# Designing a minibinder for a radical SAM protein

The target is a radical SAM core domain-containing protein from Saccharolobus shibatae, possibly just one domain of it.

Target sequence: MIIKSKIILKIELSKFFLYVTDNCNLLCEHCIYKPNIISGKLHKREIPLETALKLIYTFRKLGAIKLSILGGEPTLYGITNEWRDLLTLIYAAKKVYNYRYVRIVTNGLLIDKLLDKEEFKLLDEISFSIDGPTPEIHDKLRGRGTFKISVNNLIQSIKKRL

The starting binder has 85 residues: MSDRWYRVGGELVDRDNGESAELTVVNDDLSAEEFVEIFRAARRAVRRALREASGAESPAEVSRRALRAFRREGRRLLRRILRRR

Computed backbone of the complex, before any changes:
Amino acid sequence: MIIKSKIILKIELSKFFLYVTDNCNLLCEHCIYKPNIISGKLHKREIPLETALKLIYTFRKLGAIKLSILGGEPTLYGITNEWRDLLTLIYAAKKVYNYRYVRIVTNGLLIDKLLDKEEFKLLDEISFSIDGPTPEIHDKLRGRGTFKISVNNLIQSIKKRL
Amino acid sequence: MSDRWYRVGGELVDRDNGESAELTVVNDDLSAEEFVEIFRAARRAVRRALREASGAESPAEVSRRALRAFRREGRRLLRRILRRR
């Protein structure tokens, strides 16, 4: 009798995606998100920080090693109290729960105000949503003047992270 | 209430070949505990699919079938929970 070895597949949880808000400072958010099973949802809601912390902890224990912070515009999360909720979430993910990779996906409009925050520097990636190579194309899709602001903030982010 | 809005997703990956499956739930009636329950049940479907693998299947075929089972079970349980509301 020949006993053949089976390759044991290692299928494991890799990423957890958390949408922290449906609020956005642009009128058209579908250009920066996956297909719109989200369409028609209310704006100006935020996940309570305690619930967000429970979710990222639970998924870390389930084996997730990467966290993507998403939303409408996630840099609006906790903005009314100097980003306390967003910064706490980033710190907890990276330093308390030990996610190996933490990123944020953003339209970039507010990034310049966050680059010097110590918790924000813990991010492994800042992903900027820029539509098209010119102000005319981008601004038609996302709003007037947004290309210049987002590109300048992307450039500033690169300079500060070397 | 409506302030329990959550949009969450998880990605499973086959570490040997890089194939992946994503389950994203977008529903403002779903609690954090309900989402975790759905995800755990969908992962159990993956384990079941792996146990049922035959020697005739390649590792890639088993992986694709297991990842499809994950997505199918996650959607099934989501629909079940929503119907009870």

The site spans the target's strand residues I11 to Y19, nearby loops, and a helix face running from T51 to L62. The binder lays its first strand and first helix against this surface. Every structure and binding effect described here comes from computation, with nothing measured experimentally.

## 1. V13I+L77A

Might the V13I+L77A mutant be expected to bind more poorly than the starting design? No, it should bind far better, and it becomes the best design so far.

Like valine, I13 hydrogen-bonds to target E12 backbone to backbone and rests against S14. Position 77, in the binder's second helix, has no lasting target contact either way. Elsewhere, binder S2, D3 and W5 gain contacts with target T51, K54 and Y19 respectively, while binder R7, F35 and F39 lose some. This mutant alone cannot show which mutation matters.

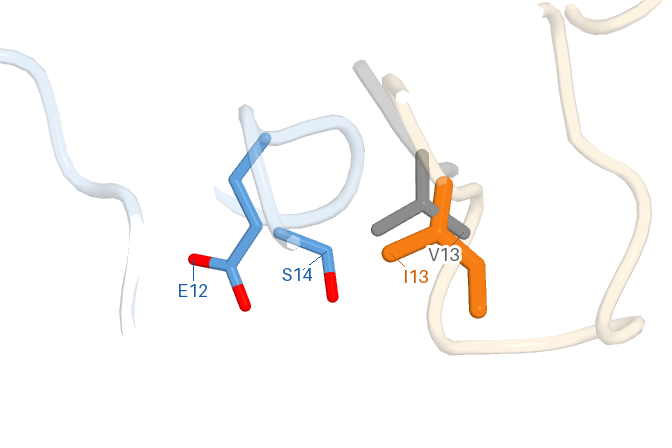
V13I beside target E12 and S14, with the old side chain gray, the new one orange and target residues blue. These views use one predicted model apiece and draw its polar contacts as dashes; only those that persist from model to model count as bonds in the text.

## 2. G9H

Is G9H predicted to bind worse? Yes, far worse.

Histidine keeps this strand position's backbone hydrogen bond to target F17 and adds side-chain contact with it. However, binder E11 and E22 both lose their packing on F17. Glycine probably leaves room for them to reach the ring.

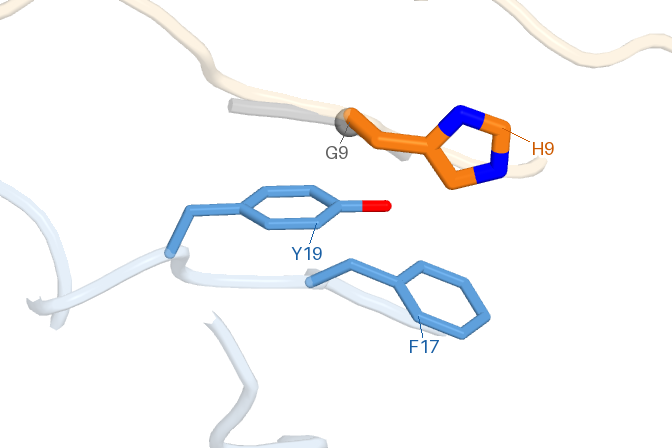
G9H with target F17 and Y19.

## 3. E11A+I13P

Does E11A+I13P weaken or strengthen the predicted grip? It weakens it greatly.

The binder can no longer be placed reliably. Previously, its E11 paired with the backbone of target S14 and K15, and its I13 with that of E12. Proline lacks an amide hydrogen and suits strand pairing poorly, while alanine cannot reach as far as glutamate. Either could contribute.

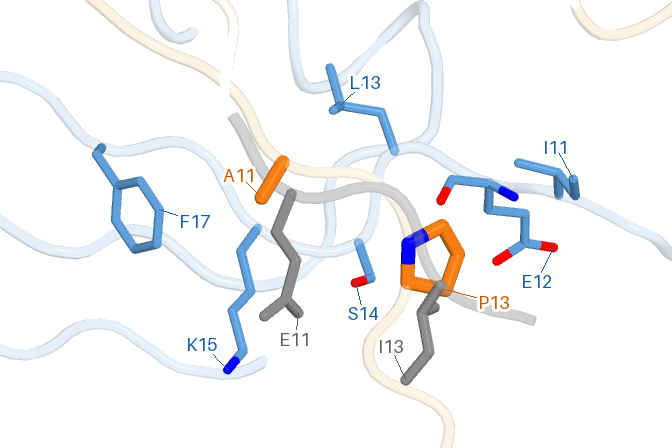
E11A+I13P with target I11 through K15, and F17.

## 4. E11I+E22D

Might E11I+E22D be expected to bind more poorly? Yes, much more poorly.

Again, no dependable bound arrangement emerges. Both binder glutamates had lain against target F17, with E11 also against K15. Isoleucine removes the negative charge near that lysine, and aspartate shortens the second strand's reach, but their effects cannot be separated.

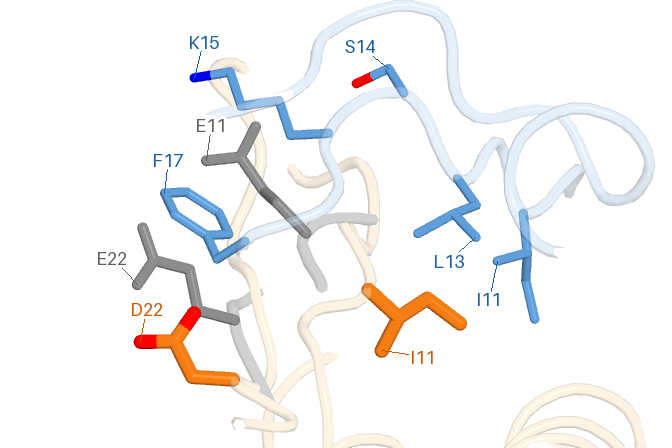
E11I+E22D with target I11, L13, S14, K15 and F17.

## 5. S2A+I13V

Is S2A+I13V going to bind worse in the model? Yes, worse.

Binder position 2, in the N-terminal loop, loses its backbone hydrogen bond to target T51, whereas V13 keeps isoleucine's contacts. Alanine has the same backbone atoms as serine, so any effect on that bond is probably through the loop's shape.

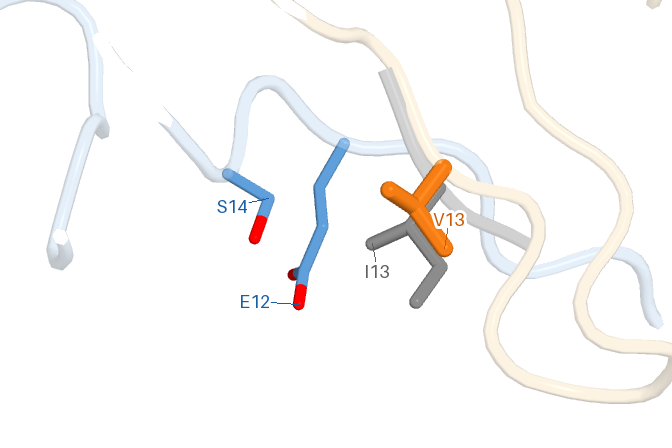
I13V with target E12 and S14.

## 6. W5Y

Would W5Y loosen or tighten the modelled grip? It loosens it considerably.

Binder W5 hydrogen-bonds to the backbone of target Y19 and nestles among Y19, V20, T21, R45, E46 and I47. Tyrosine lies against D22 and R45 instead, and binder S2 and D3 lose their links to the target helix. Tryptophan's broad ring and NH group seem to anchor the whole loop.

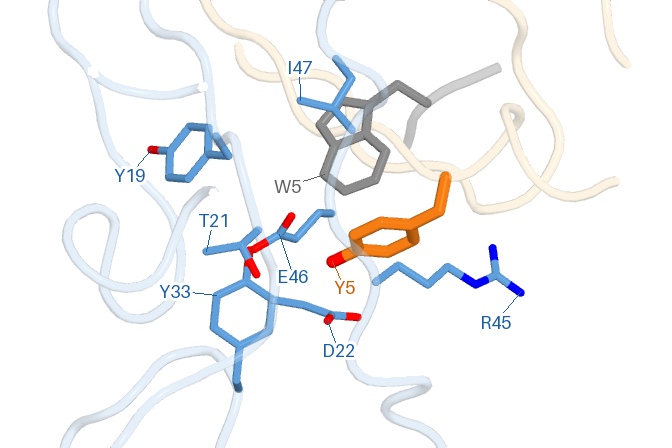
W5Y with target Y19, T21, D22, Y33, R45, E46 and I47.

## 7. R4L

Should we expect poorer binding from R4L? Yes, far poorer.

Binder R4 only grazes target P48 and T51, and leucine makes no persistent contact. Neighbouring S2 loses its bond to target T51, and Y6 its packing on R45. A hydrophobic side chain here may unsettle the loop, though direct contacts explain little.

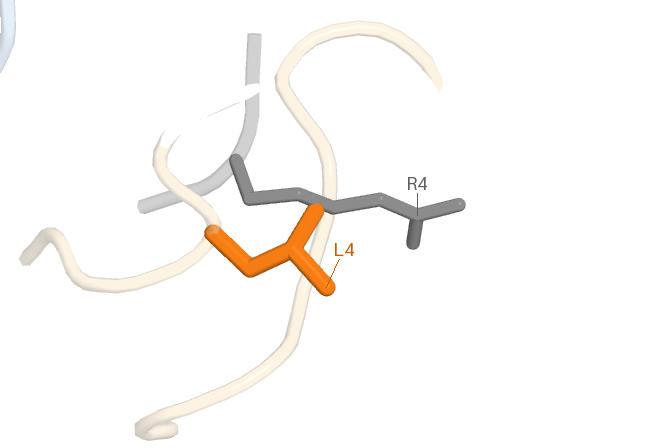
R4L, with no target residue close enough to be drawn.

## 8. I13V

Is I13V alone predicted to bind worse? No, about equally, so I13 stays.

Both β-branched residues suit a strand and make the same contacts with target E12 and S14. This points to S2A as the cost in mutant 5. It also suggests that L77A supplied the gain in mutant 1, perhaps by changing packing within the binder.

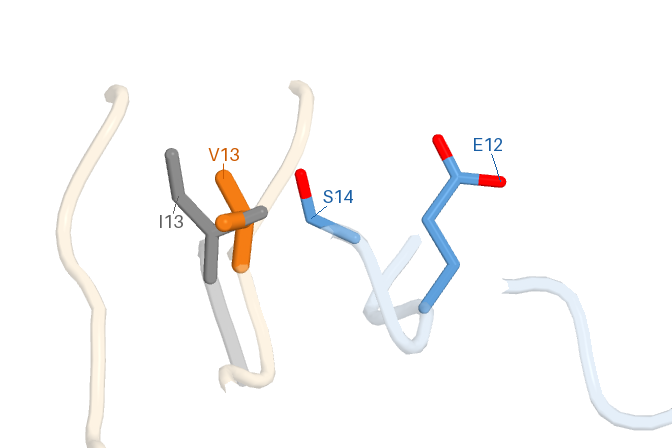
I13V with target E12 and S14.

## 9. V8I

Does V8I weaken or strengthen the computed grip? It strengthens it, giving a new best design so far.

Valine in the binder's first strand packs against target F16. Isoleucine keeps that contact and also reaches F59 on the target helix, so its extra carbon plausibly fills hydrophobic space between the rings. Binder D28 also gains a salt bridge to target R45.

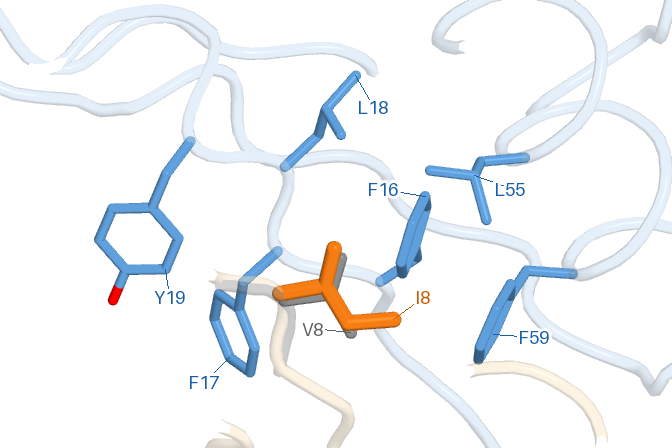
V8I with target F16 through Y19, L55 and F59.

## 10. W5L+A32L

Might W5L+A32L be expected to bind more poorly? Yes, much poorer binding is expected.

L5 merely brushes target T51, giving up tryptophan's hydrogen bond and extensive packing. In the binder's first helix, L32 touches target K54 as well as alanine's partner, L55. Given W5Y, losing tryptophan is the likelier cause, though A32L is not tested alone.

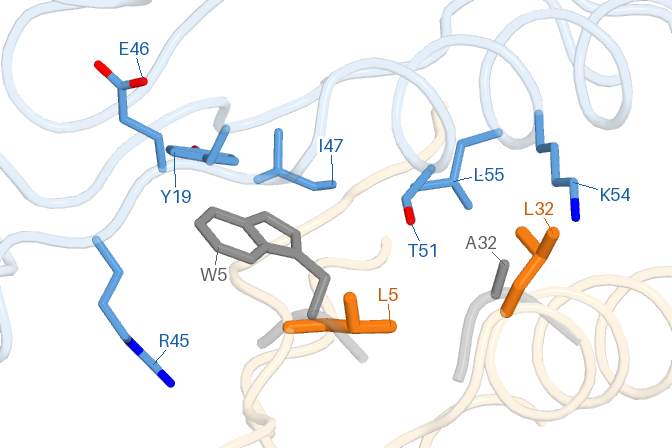
W5L+A32L with target Y19, R45, E46, I47, T51, K54 and L55.

## 11. F35W+L50M

Is F35W+L50M predicted to bind worse? Yes, by a wide margin.

Both first-helix positions had only glancing contacts. W35 now packs on target L55, and M50 on L9 and I11. Binder R15 also comes near target K10, a like charge. Repulsion or crowding may outweigh the added packing, but the cause is uncertain.

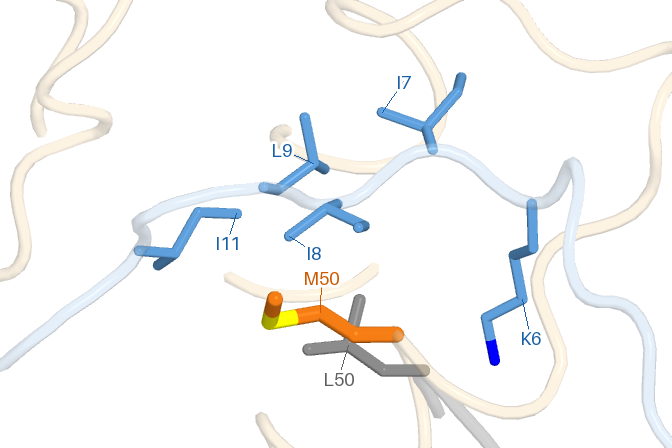
L50M with target K6, I7, I8, L9 and I11.

## 12. I13W+L67E

Would I13W+L67E weaken or strengthen the predicted hold? It weakens it sharply.

The model finds no convincing placement. Tryptophan may be too bulky beside target E12 and S14, where valine and isoleucine both fit. Binder L67 had lightly touched target I11, and a charge there could disturb hydrophobic packing around the second helix. Neither mutation is isolated.

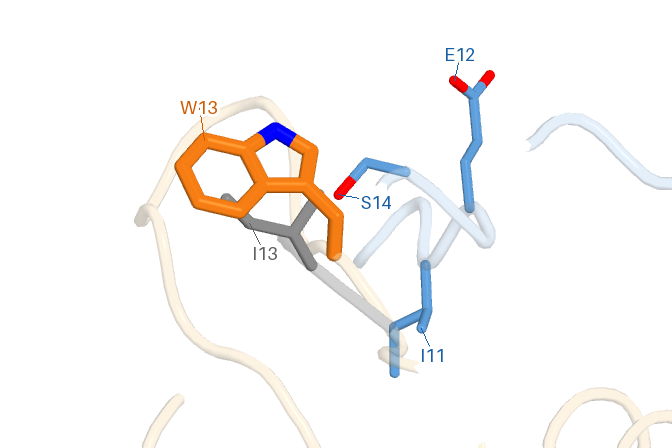
I13W with target I11, E12 and S14.

## 13. R7K

Might R7K be expected to bind more poorly? No, binding should be similar, and R7 stays for now.

Either side chain extends from the binder's first strand to lie against target Y19. Both are long and positively charged, so arginine's particular tip appears unnecessary.

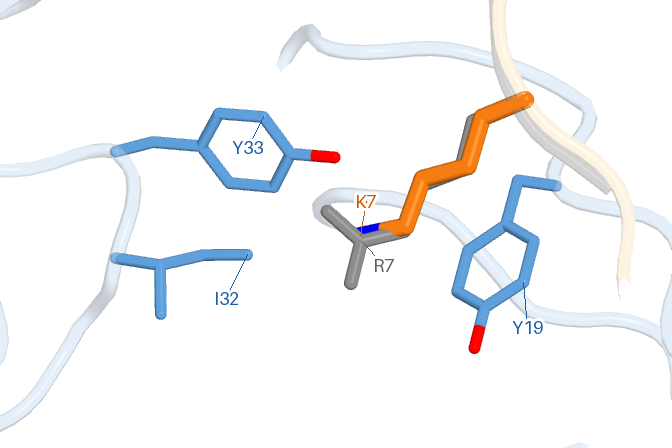
R7K with target Y19, I32 and Y33.

## 14. W5M+L50F

Is W5M+L50F going to bind worse in the model? Yes, far worse.

M5 packs on target L18, I47 and L55 but loses the hydrogen bond to Y19. F50 gains packing on target I7 and I11. As with tyrosine and leucine, position 5 fails to reproduce tryptophan's contacts, a likely cause, although L50F may contribute.

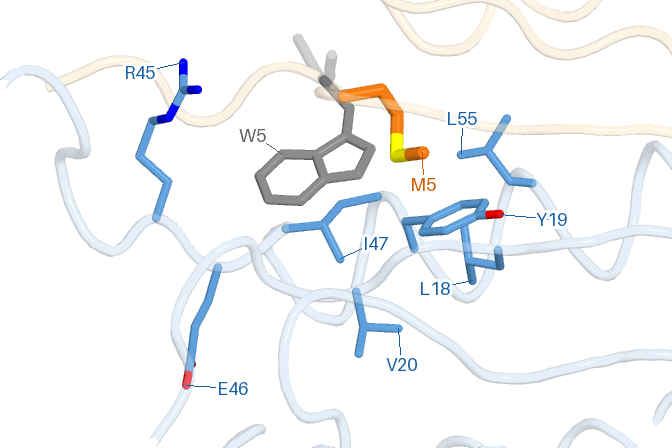
W5M with target L18, Y19, V20, R45, E46, I47 and L55.

## 15. R7K+R43M

Does R7K+R43M weaken or strengthen the predicted grip? It strengthens it, and both mutations are kept.

K7 still lies against target Y19. In the binder's first helix, M43 gives up arginine's hydrogen bond to the backbone of target L62 and just touches L13, while binder F70 gains packing on that same leucine. Since R7K alone changes little, R43M probably supplies the gain, perhaps by suiting these hydrophobic surroundings better.

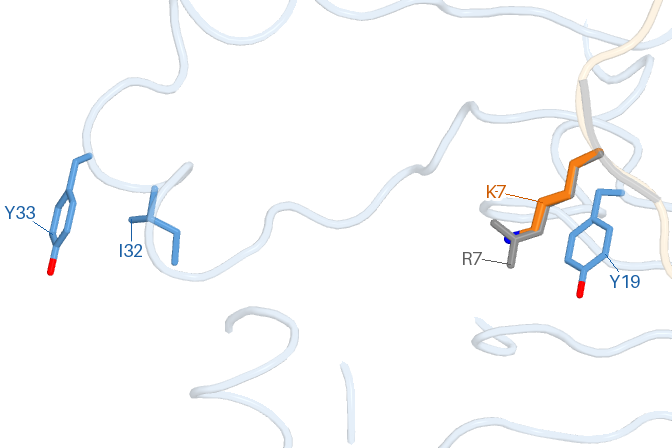
R7K with target Y19, I32 and Y33.

## What does this target want from a binder?

The best design overall carries R7K+V8I+V13I+R43M+L77A. It has a confidently modelled interface and is predicted to bind far better than the start.

Final sequence: MSDRWYKIGGELIDRDNGESAELTVVNDDLSAEEFVEIFRAAMRAVRRALREASGAESPAEVSRRALRAFRREGRRALRRILRRR

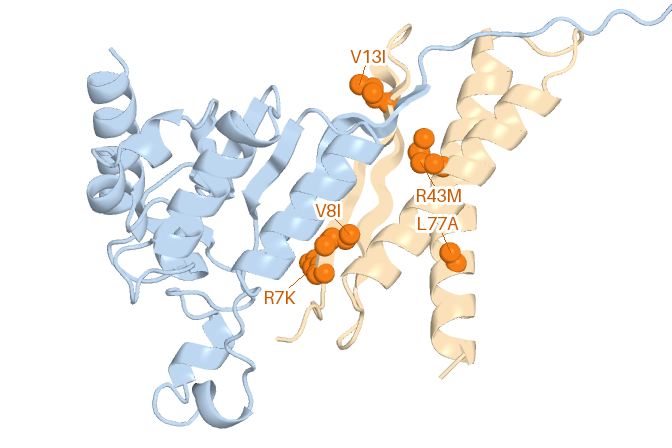
The final complex, with the target pale blue, the binder pale orange and side chains that differ from the start as orange spheres.

The predictions favor a binder strand that pairs with the target's backbone through positions 9, 11, 13 and 15. Within it, they favor glycine at 9, isoleucine at 8 to reach target F16 and F59, valine or isoleucine at 13, and arginine or lysine at 7. Binder E11, which forms a salt bridge with target K15, looks worth keeping.

In the N-terminal loop, they favor tryptophan at 5, along with S2 and R4. In the helices, methionine at 43 and alanine at 77 appear helpful despite little or no direct contact.

The predictions argue against replacing W5, adding bulk at 9 or putting leucine at 4. Proline or tryptophan at 13, replacements for E11, and larger residues at 32, 35 or 50 are also suspect, though each is seen only alongside another mutation.